Q: What is the target?

A: It is a Fic family protein from Armatimonadota, or possibly one domain of it.

Q: The target's sequence is: MCGPRYLTVQDMIWLNLQVTRTPLSFDALALEAATHAQYSYGSNNDILKQAGQLLFAFDRKHPFQRGNEATGFVATVTFLAVNGMFLEIEDEGGVSWYRKAVASASSAEESIRNATHEFESKHEGEIVQVARGVMNRYAETTRALVESSNALTA

The starting design, an 81-residue minibinder, is: NSKFKFNVKNEEIRKLAEKLVKELKKKGATKEEVEKEIKKVEYDPGYSRKTKLVLIFILFTVELLLEQGYTWDEIYSEVFN

Folding the sequences together gives this model.
Amino acid sequence: MCGPRYLTVQDMIWLNLQVTRTPLSFDALALEAATHAQYSYGSNNDILKQAGQLLFAFDRKHPFQRGNEATGFVATVTFLAVNGMFLEIEDEGGVSWYRKAVASASSAEESIRNATHEFESKHEGEIVQVARGVMNRYAETTRALVESSNALTA
Amino acid sequence: NSKFKFNVKNEEIRKLAEKLVKELKKKGATKEEVEKEIKKVEYDPGYSRKTKLVLIFILFTVELLLEQGYTWDEIYSEVFN
Repeated sequence: MCGPRYLTVQDMIWLNLQVTRTPLSFDALALEAATHAQYSYGSNNDILKQAGQLLFAFDRKHPFQRGNEATGFVATVTFLAVNGMFLEIEDEGGVSWYRKAVASASSAEESIRNATHEFESKHEGEIVQVARGVMNRYAETTRALVESSNALTA
Repeated sequence: NSKFKFNVKNEEIRKLAEKLVKELKKKGATKEEVEKEIKKVEYDPGYSRKTKLVLIFILFTVELLLEQGYTWDEIYSEVFN
């Protein structure tokens, strides 16, 4: 495998449906912009920086009616995993970690760098399979983020 | 009271979605066959970007309902009625 593996707009739609269990409306332009935050402008494939950009973009752009925080969180952890990086935070502390991380673009990158470890091999599975594992590992974080009522586009 | 119902304002796109789901229903498509249909829609150069997103969104919802054990009659009703 060469270069980073990226999630698509279709993956984000699928993720939001999985975490909310409801087909919620979305702003297509905002969704494209948030999804494309994975691509470092002028970047040299700094996976941790790209993950921070993705996490922050979903938090600020709010492309979906609800579940943007949970969608962004699962998408970001999935992006890290398929690119050889593992976020090491406890599910019980996941919401608190998330809120600190998305305080700014720089705090998102910093929080991810502080909690993420490289490992000896990448996850070779399909994006949706990896994402299901992430949702299982962070079930309470995901549920709590969905239950938060901070939808800017509602 | 279906939380899975779609209101597709563009009538042409709505008819395409209904036709596609009816065809899947007629053959009793499996989750795997729905996934194949999603790929077919993604790579079809005849669909506009807007059409692709709507069709894929509906097909992901159909896939979710299949995973949850819904019958095809229930799926069509939940999505379109």

Where do they meet?

A: The target offers a largely nonpolar patch, with Val9, Ile13, Trp14 and Leu17 on a helix and Pro23 and Phe26 on a loop. Its polar residues include Gln10, Arg21, Glu32 and Arg132. The binder faces it mainly with its third helix. All structures and outcomes here come from a prediction model, and real binding may differ.

Q: What does the first candidate, R49E, I56V and L64I, do?

A: It is predicted to bind worse, and the model cannot place it reliably. The binder's Arg49 forms a salt bridge with the target's Glu32, which glutamate would probably repel. Ile56 and Leu64, against the target's Gln10 and Leu17, also change shape, so the cause is unclear.

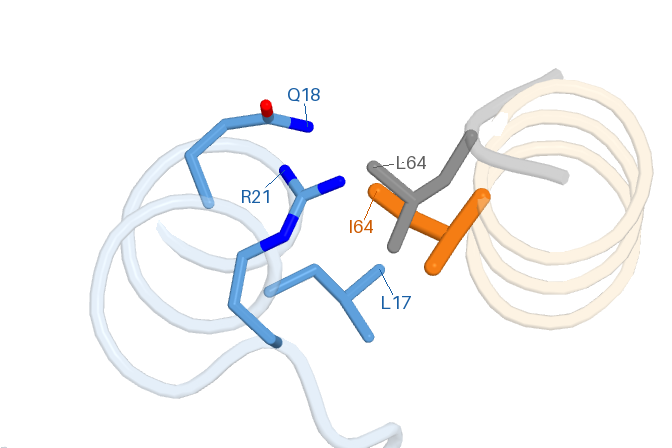
L64I near the target's Leu17, Gln18 and Arg21, with the old side chain gray, the new one orange and target residues blue. These views use one predicted model apiece and draw its polar contacts as dashes; some don't hold up in repeat predictions, and the text doesn't count them.

Q: What about E63Y with E67L?

A: The pair is expected to hurt, and its placement is uncertain. The binder's Glu63 only grazes the target's Trp14, but Glu67 has a salt bridge to the target's Arg132 that leucine cannot make.

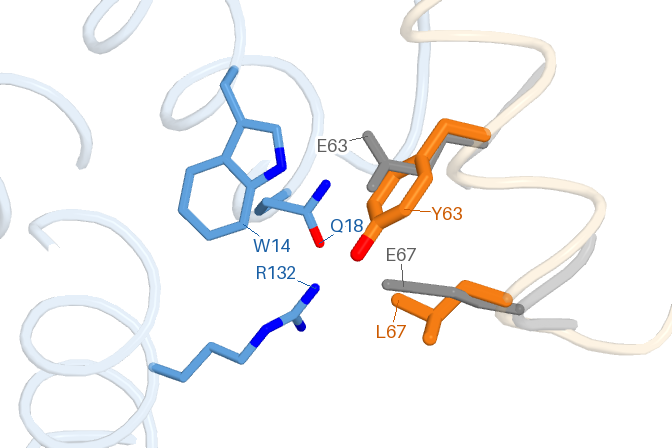
E67L and E63Y, overlaid on the earlier pose, with the target's Trp14, Gln18 and Arg132.

Q: And R49M, F60Y and L64I?

A: This candidate ranks worse, with no dependable arrangement. Methionine cannot pair with the target's Glu32, tyrosine adds a hydroxyl near its Gln10 and Trp14, and isoleucine alters the shape beside its Leu17. Any could contribute.

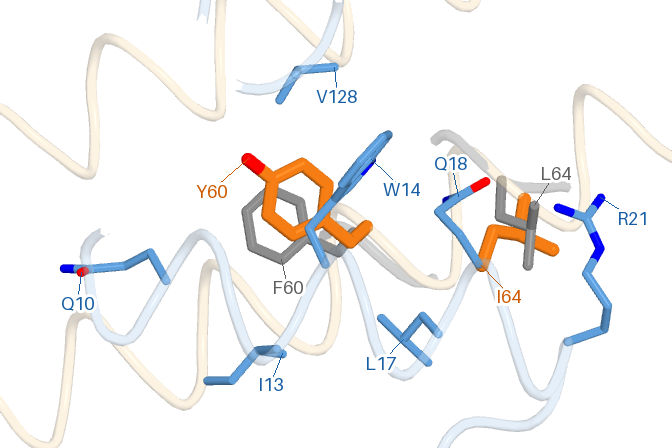
F60Y and L64I with target residues including Gln10, Trp14, Leu17 and Arg21.

Q: How do R49H and E67D fare?

A: By the model, they make binding less likely, and the geometry is unresolved. Both shorten a side chain in a salt bridge, so the target's Glu32 and Arg132 may be out of reach. Histidine is also mostly uncharged.

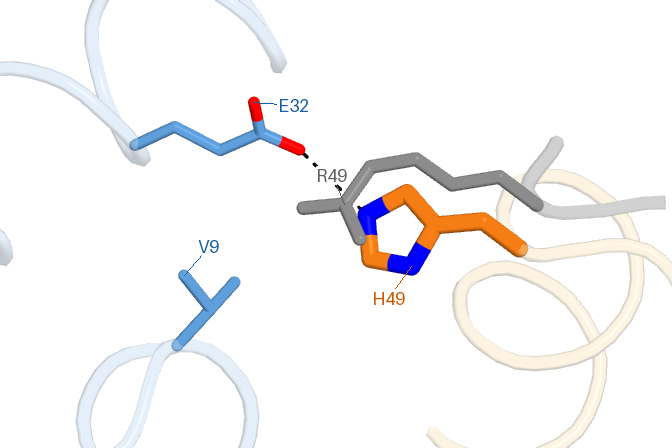
R49H beside the target's Val9 and Glu32.

Q: What does F60L do alone?

A: It is predicted to be harmful, so the start remains the working design. The binder's Phe60 rests against the target's Gln10 and Trp14. Leucine offers less surface, but without a trustworthy placement that explanation is tentative.

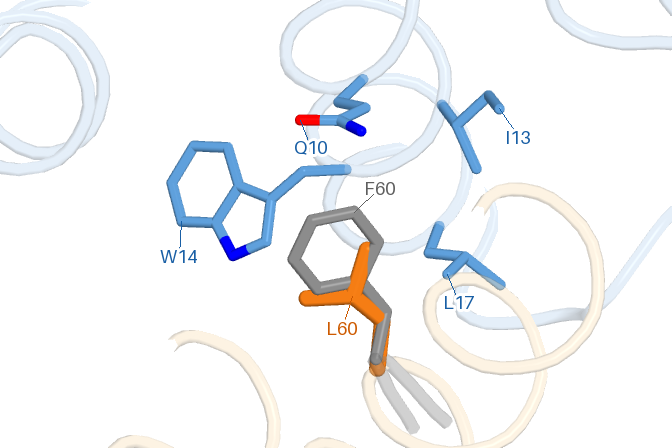
F60L with the target's Gln10, Ile13, Trp14 and Leu17.

Q: And F60L together with Q68D?

A: This ranks better and becomes the working design. The binder's Leu60 sits against the target's Ile13 and Trp14. Where Gln68 merely brushed the target's Arg21, Asp68 forms a salt bridge. Since F60L alone ranks worse, Q68D makes the difference, probably through that charge pair.

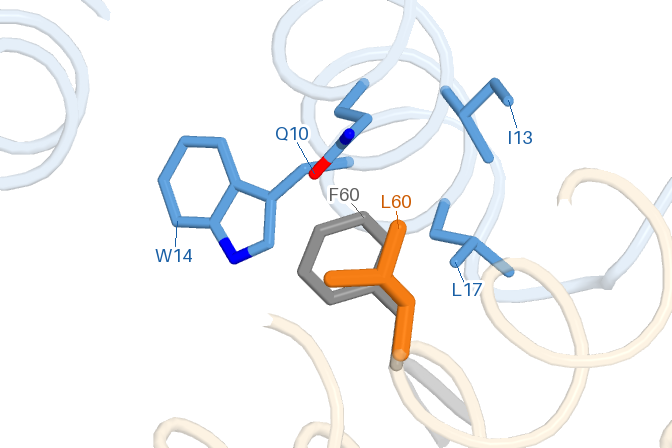
F60L in the paired candidate, with the target's Gln10, Ile13, Trp14 and Leu17.

Q: What happens with L60I?

A: The candidate is predicted to bind far worse, and the model loses confidence in its position. Isoleucine branches closer to the backbone than leucine, which may spoil the fit against the target's Ile13 and Trp14.

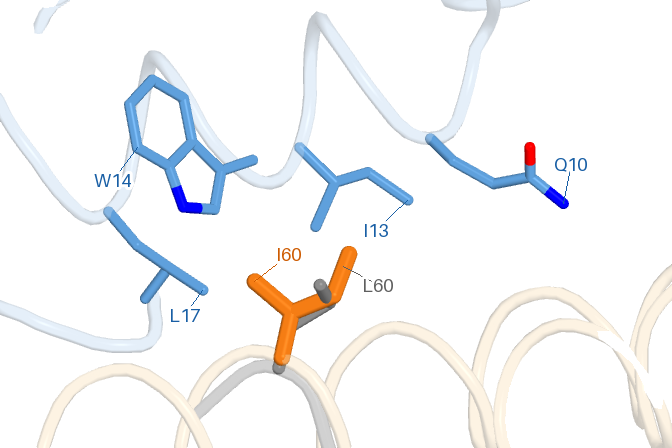
L60I among the target's Gln10, Ile13, Trp14 and Leu17.

Q: What about L64M?

A: It is expected to help and is carried forward. In the working design, the binder's Leu64 lies against the target's Arg21 but has lost touch with Leu17. Methionine reaches both, plausibly because it is longer and more flexible.

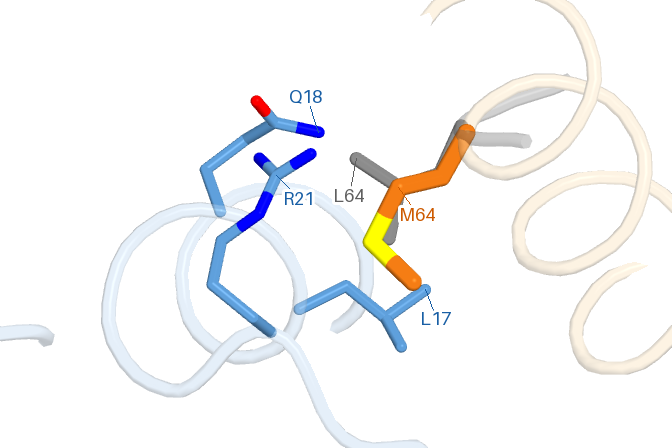
L64M with the target's Leu17, Gln18 and Arg21.

Q: How does F57Y fare?

A: It ranks far worse. The binder's Phe57 nestles among the target's Ile13, Leu17, Pro23 and Phe26. Tyrosine keeps those neighbors and adds a hydrogen bond to the backbone of the target's Leu24, so the contacts do not explain the drop.

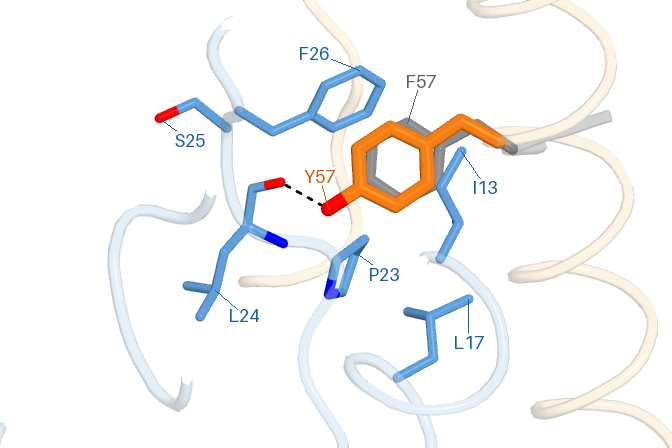
F57Y with target residues including Ile13, Pro23, Leu24 and Phe26.

Q: And F57Q?

A: This one is predicted to bind far better and becomes the working design. The binder's Gln57 gives up the target's Leu17, keeps Ile13, Pro23 and Phe26, and hydrogen-bonds to the Leu24 backbone. Tyrosine makes that bond too, so the advantage may lie in making it with a slimmer, flexible side chain.

Elsewhere, the binder's Phe4 and Phe6 leave the target's Pro23, Phe4 meets Arg21, and Leu53 meets Val9. The binder's Lys31 is also no longer near the like-charged target Arg132.

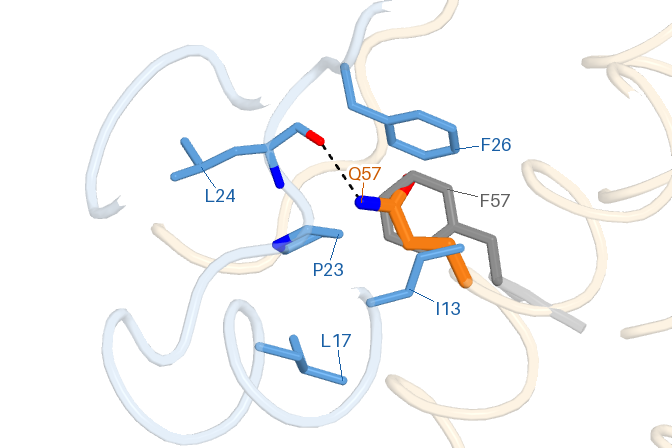
F57Q with the target's Ile13, Leu17, Pro23, Leu24 and Phe26.

Q: What does R49L do?

A: It is predicted to be harmless, ranking about the same, and is not kept. The salt bridge to the target's Glu32 goes, and leucine only skims Ala28, Leu29 and Glu32. That bridge seems dispensable in this design.

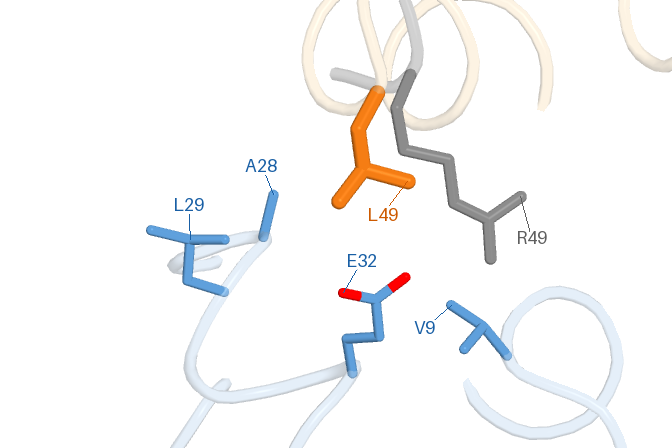
R49L with the target's Val9, Ala28, Leu29 and Glu32.

Q: What about K5Y, E42R and R49L together?

A: The model finds this candidate more likely to bind, and all three changes join the working design. The binder's Arg42 hydrogen-bonds to the target's Gln10, which Glu42 hardly reached. Leu49 trades the salt bridge for a closer fit against the target's Ala28 and Glu32, while Tyr5, like the lysine before it, only grazes Pro23.

The binder's Val54 also meets the target's Phe26, although Lys3 comes near the like-charged Arg21. As R49L alone is neutral, the gain appears to need at least one of the other changes.

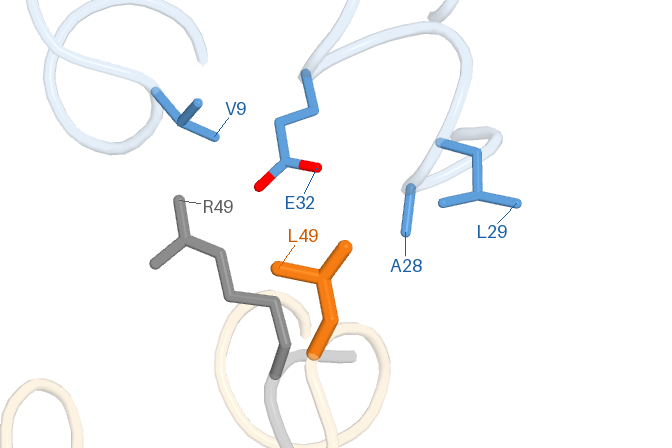
R49L in the combined candidate, with the target's Val9, Ala28, Leu29 and Glu32.

Q: How do L49A and I56L fare?

A: They are expected to hurt badly. Alanine has no lasting contact where the binder's Leu49 met the target's Ala28 and Glu32, and Leu56 scarcely reaches Gln10. The binder's Val54 loses the target's Phe26, and a backbone hydrogen bond from Lys3 to the target's Thr22 disappears. The interface seems to loosen, though neither change can be singled out.

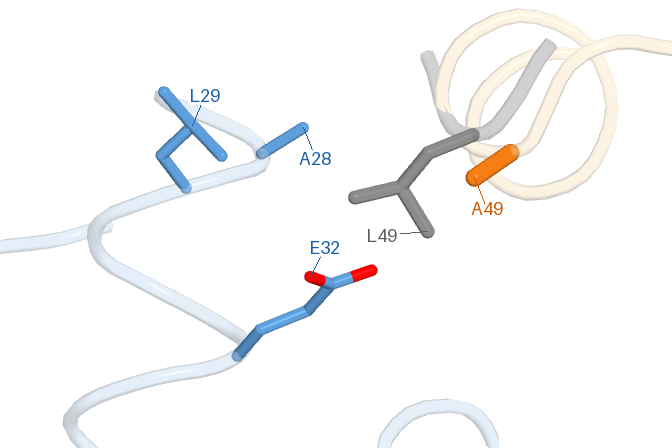
L49A beside the target's Ala28, Leu29 and Glu32.

Q: And Q57Y?

A: It ranks far worse, and the model settles on no convincing arrangement. Tyrosine thus fares poorly against both phenylalanine and glutamine here. Its long, rigid side chain may be hard to accommodate between the target's Ile13 and the loop carrying Pro23.

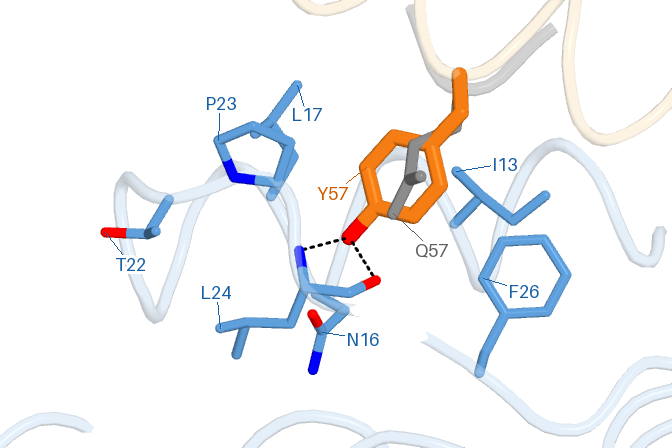
Q57Y with target residues including Ile13, Pro23, Leu24 and Phe26.

Q: What happens with Q57L?

A: The candidate is predicted to bind worse. Leucine still touches the target's Ile13, Pro23 and Phe26 but cannot hydrogen-bond to the Leu24 backbone, which suggests that bond matters when the side chain fits. The binder's opening loop also shifts: Phe6 gains contact with the target's loop, while Lys3 and Phe4 lose theirs with Thr22 and Arg21.

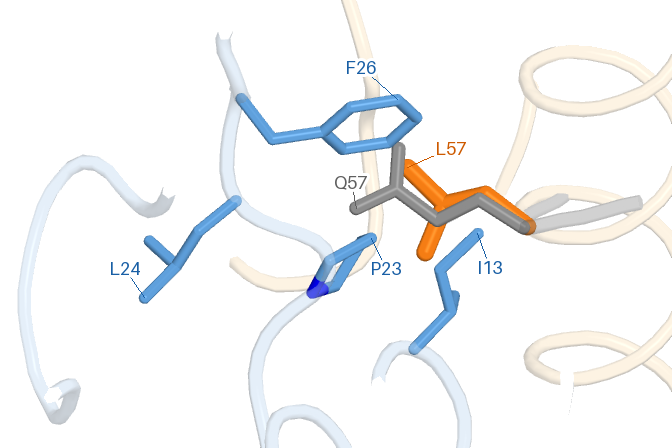
Q57L with the target's Ile13, Pro23, Leu24 and Phe26.

Q: What about F4Q, E67Q and D68E?

A: Together they are predicted to be harmful. The binder's Glu68 preserves the salt bridge to the target's Arg21, but Gln4 loses phenylalanine's contact with that residue, and neutral Gln67 loses the bridge to Arg132. The Lys3 backbone bond to the target's Thr22 goes too. These losses could explain the result, but their shares are unknown.

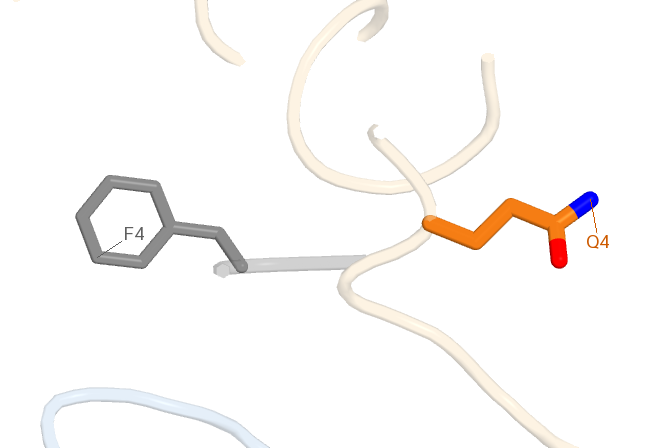
F4Q, with the old binder overlaid on the new pose and no target residue close enough to draw.

Q: Which design comes out best?

A: The one carrying K5Y, E42R, R49L, F57Q, F60L, L64M and Q68D. It ranks far better than the start and has a confidently predicted interface. Its sequence is: NSKFYFNVKNEEIRKLAEKLVKELKKKGATKEEVEKEIKKVRYDPGYSLKTKLVLIQILLTVEMLLEDGYTWDEIYSEVFN

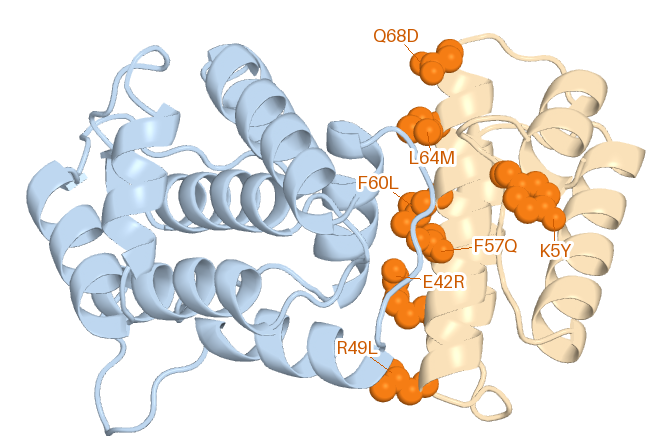
The final complex, with the target pale blue, the binder pale orange and side chains that differ from the start as orange spheres.

Q: What does this target want from a binder?

A: The predictions favor a helix with a mostly nonpolar face and well-placed polar groups. Binder position 57 prefers glutamine, which fits among the target's Ile13, Pro23 and Phe26 while bonding to the Leu24 backbone. Leucine at 60 suits the target's Ile13 and Trp14 when Asp68 is present, and methionine at 64 spans its Leu17 and Arg21. The binder's Leu49, Leu53, Val54 and Ile56 extend that face.

Around it, the model favors acidic side chains at 68 and, less certainly, 67, facing the target's Arg21 and Arg132. Arginine at 42 supplies a hydrogen bond to the target's Gln10, though its own benefit is not isolated.

The predictions argue most clearly against tyrosine at 57 and isoleucine at 60, and plainly against leucine in place of Gln57. Alanine at 49 with leucine at 56 is also best avoided, as are combinations that remove the charge at 67.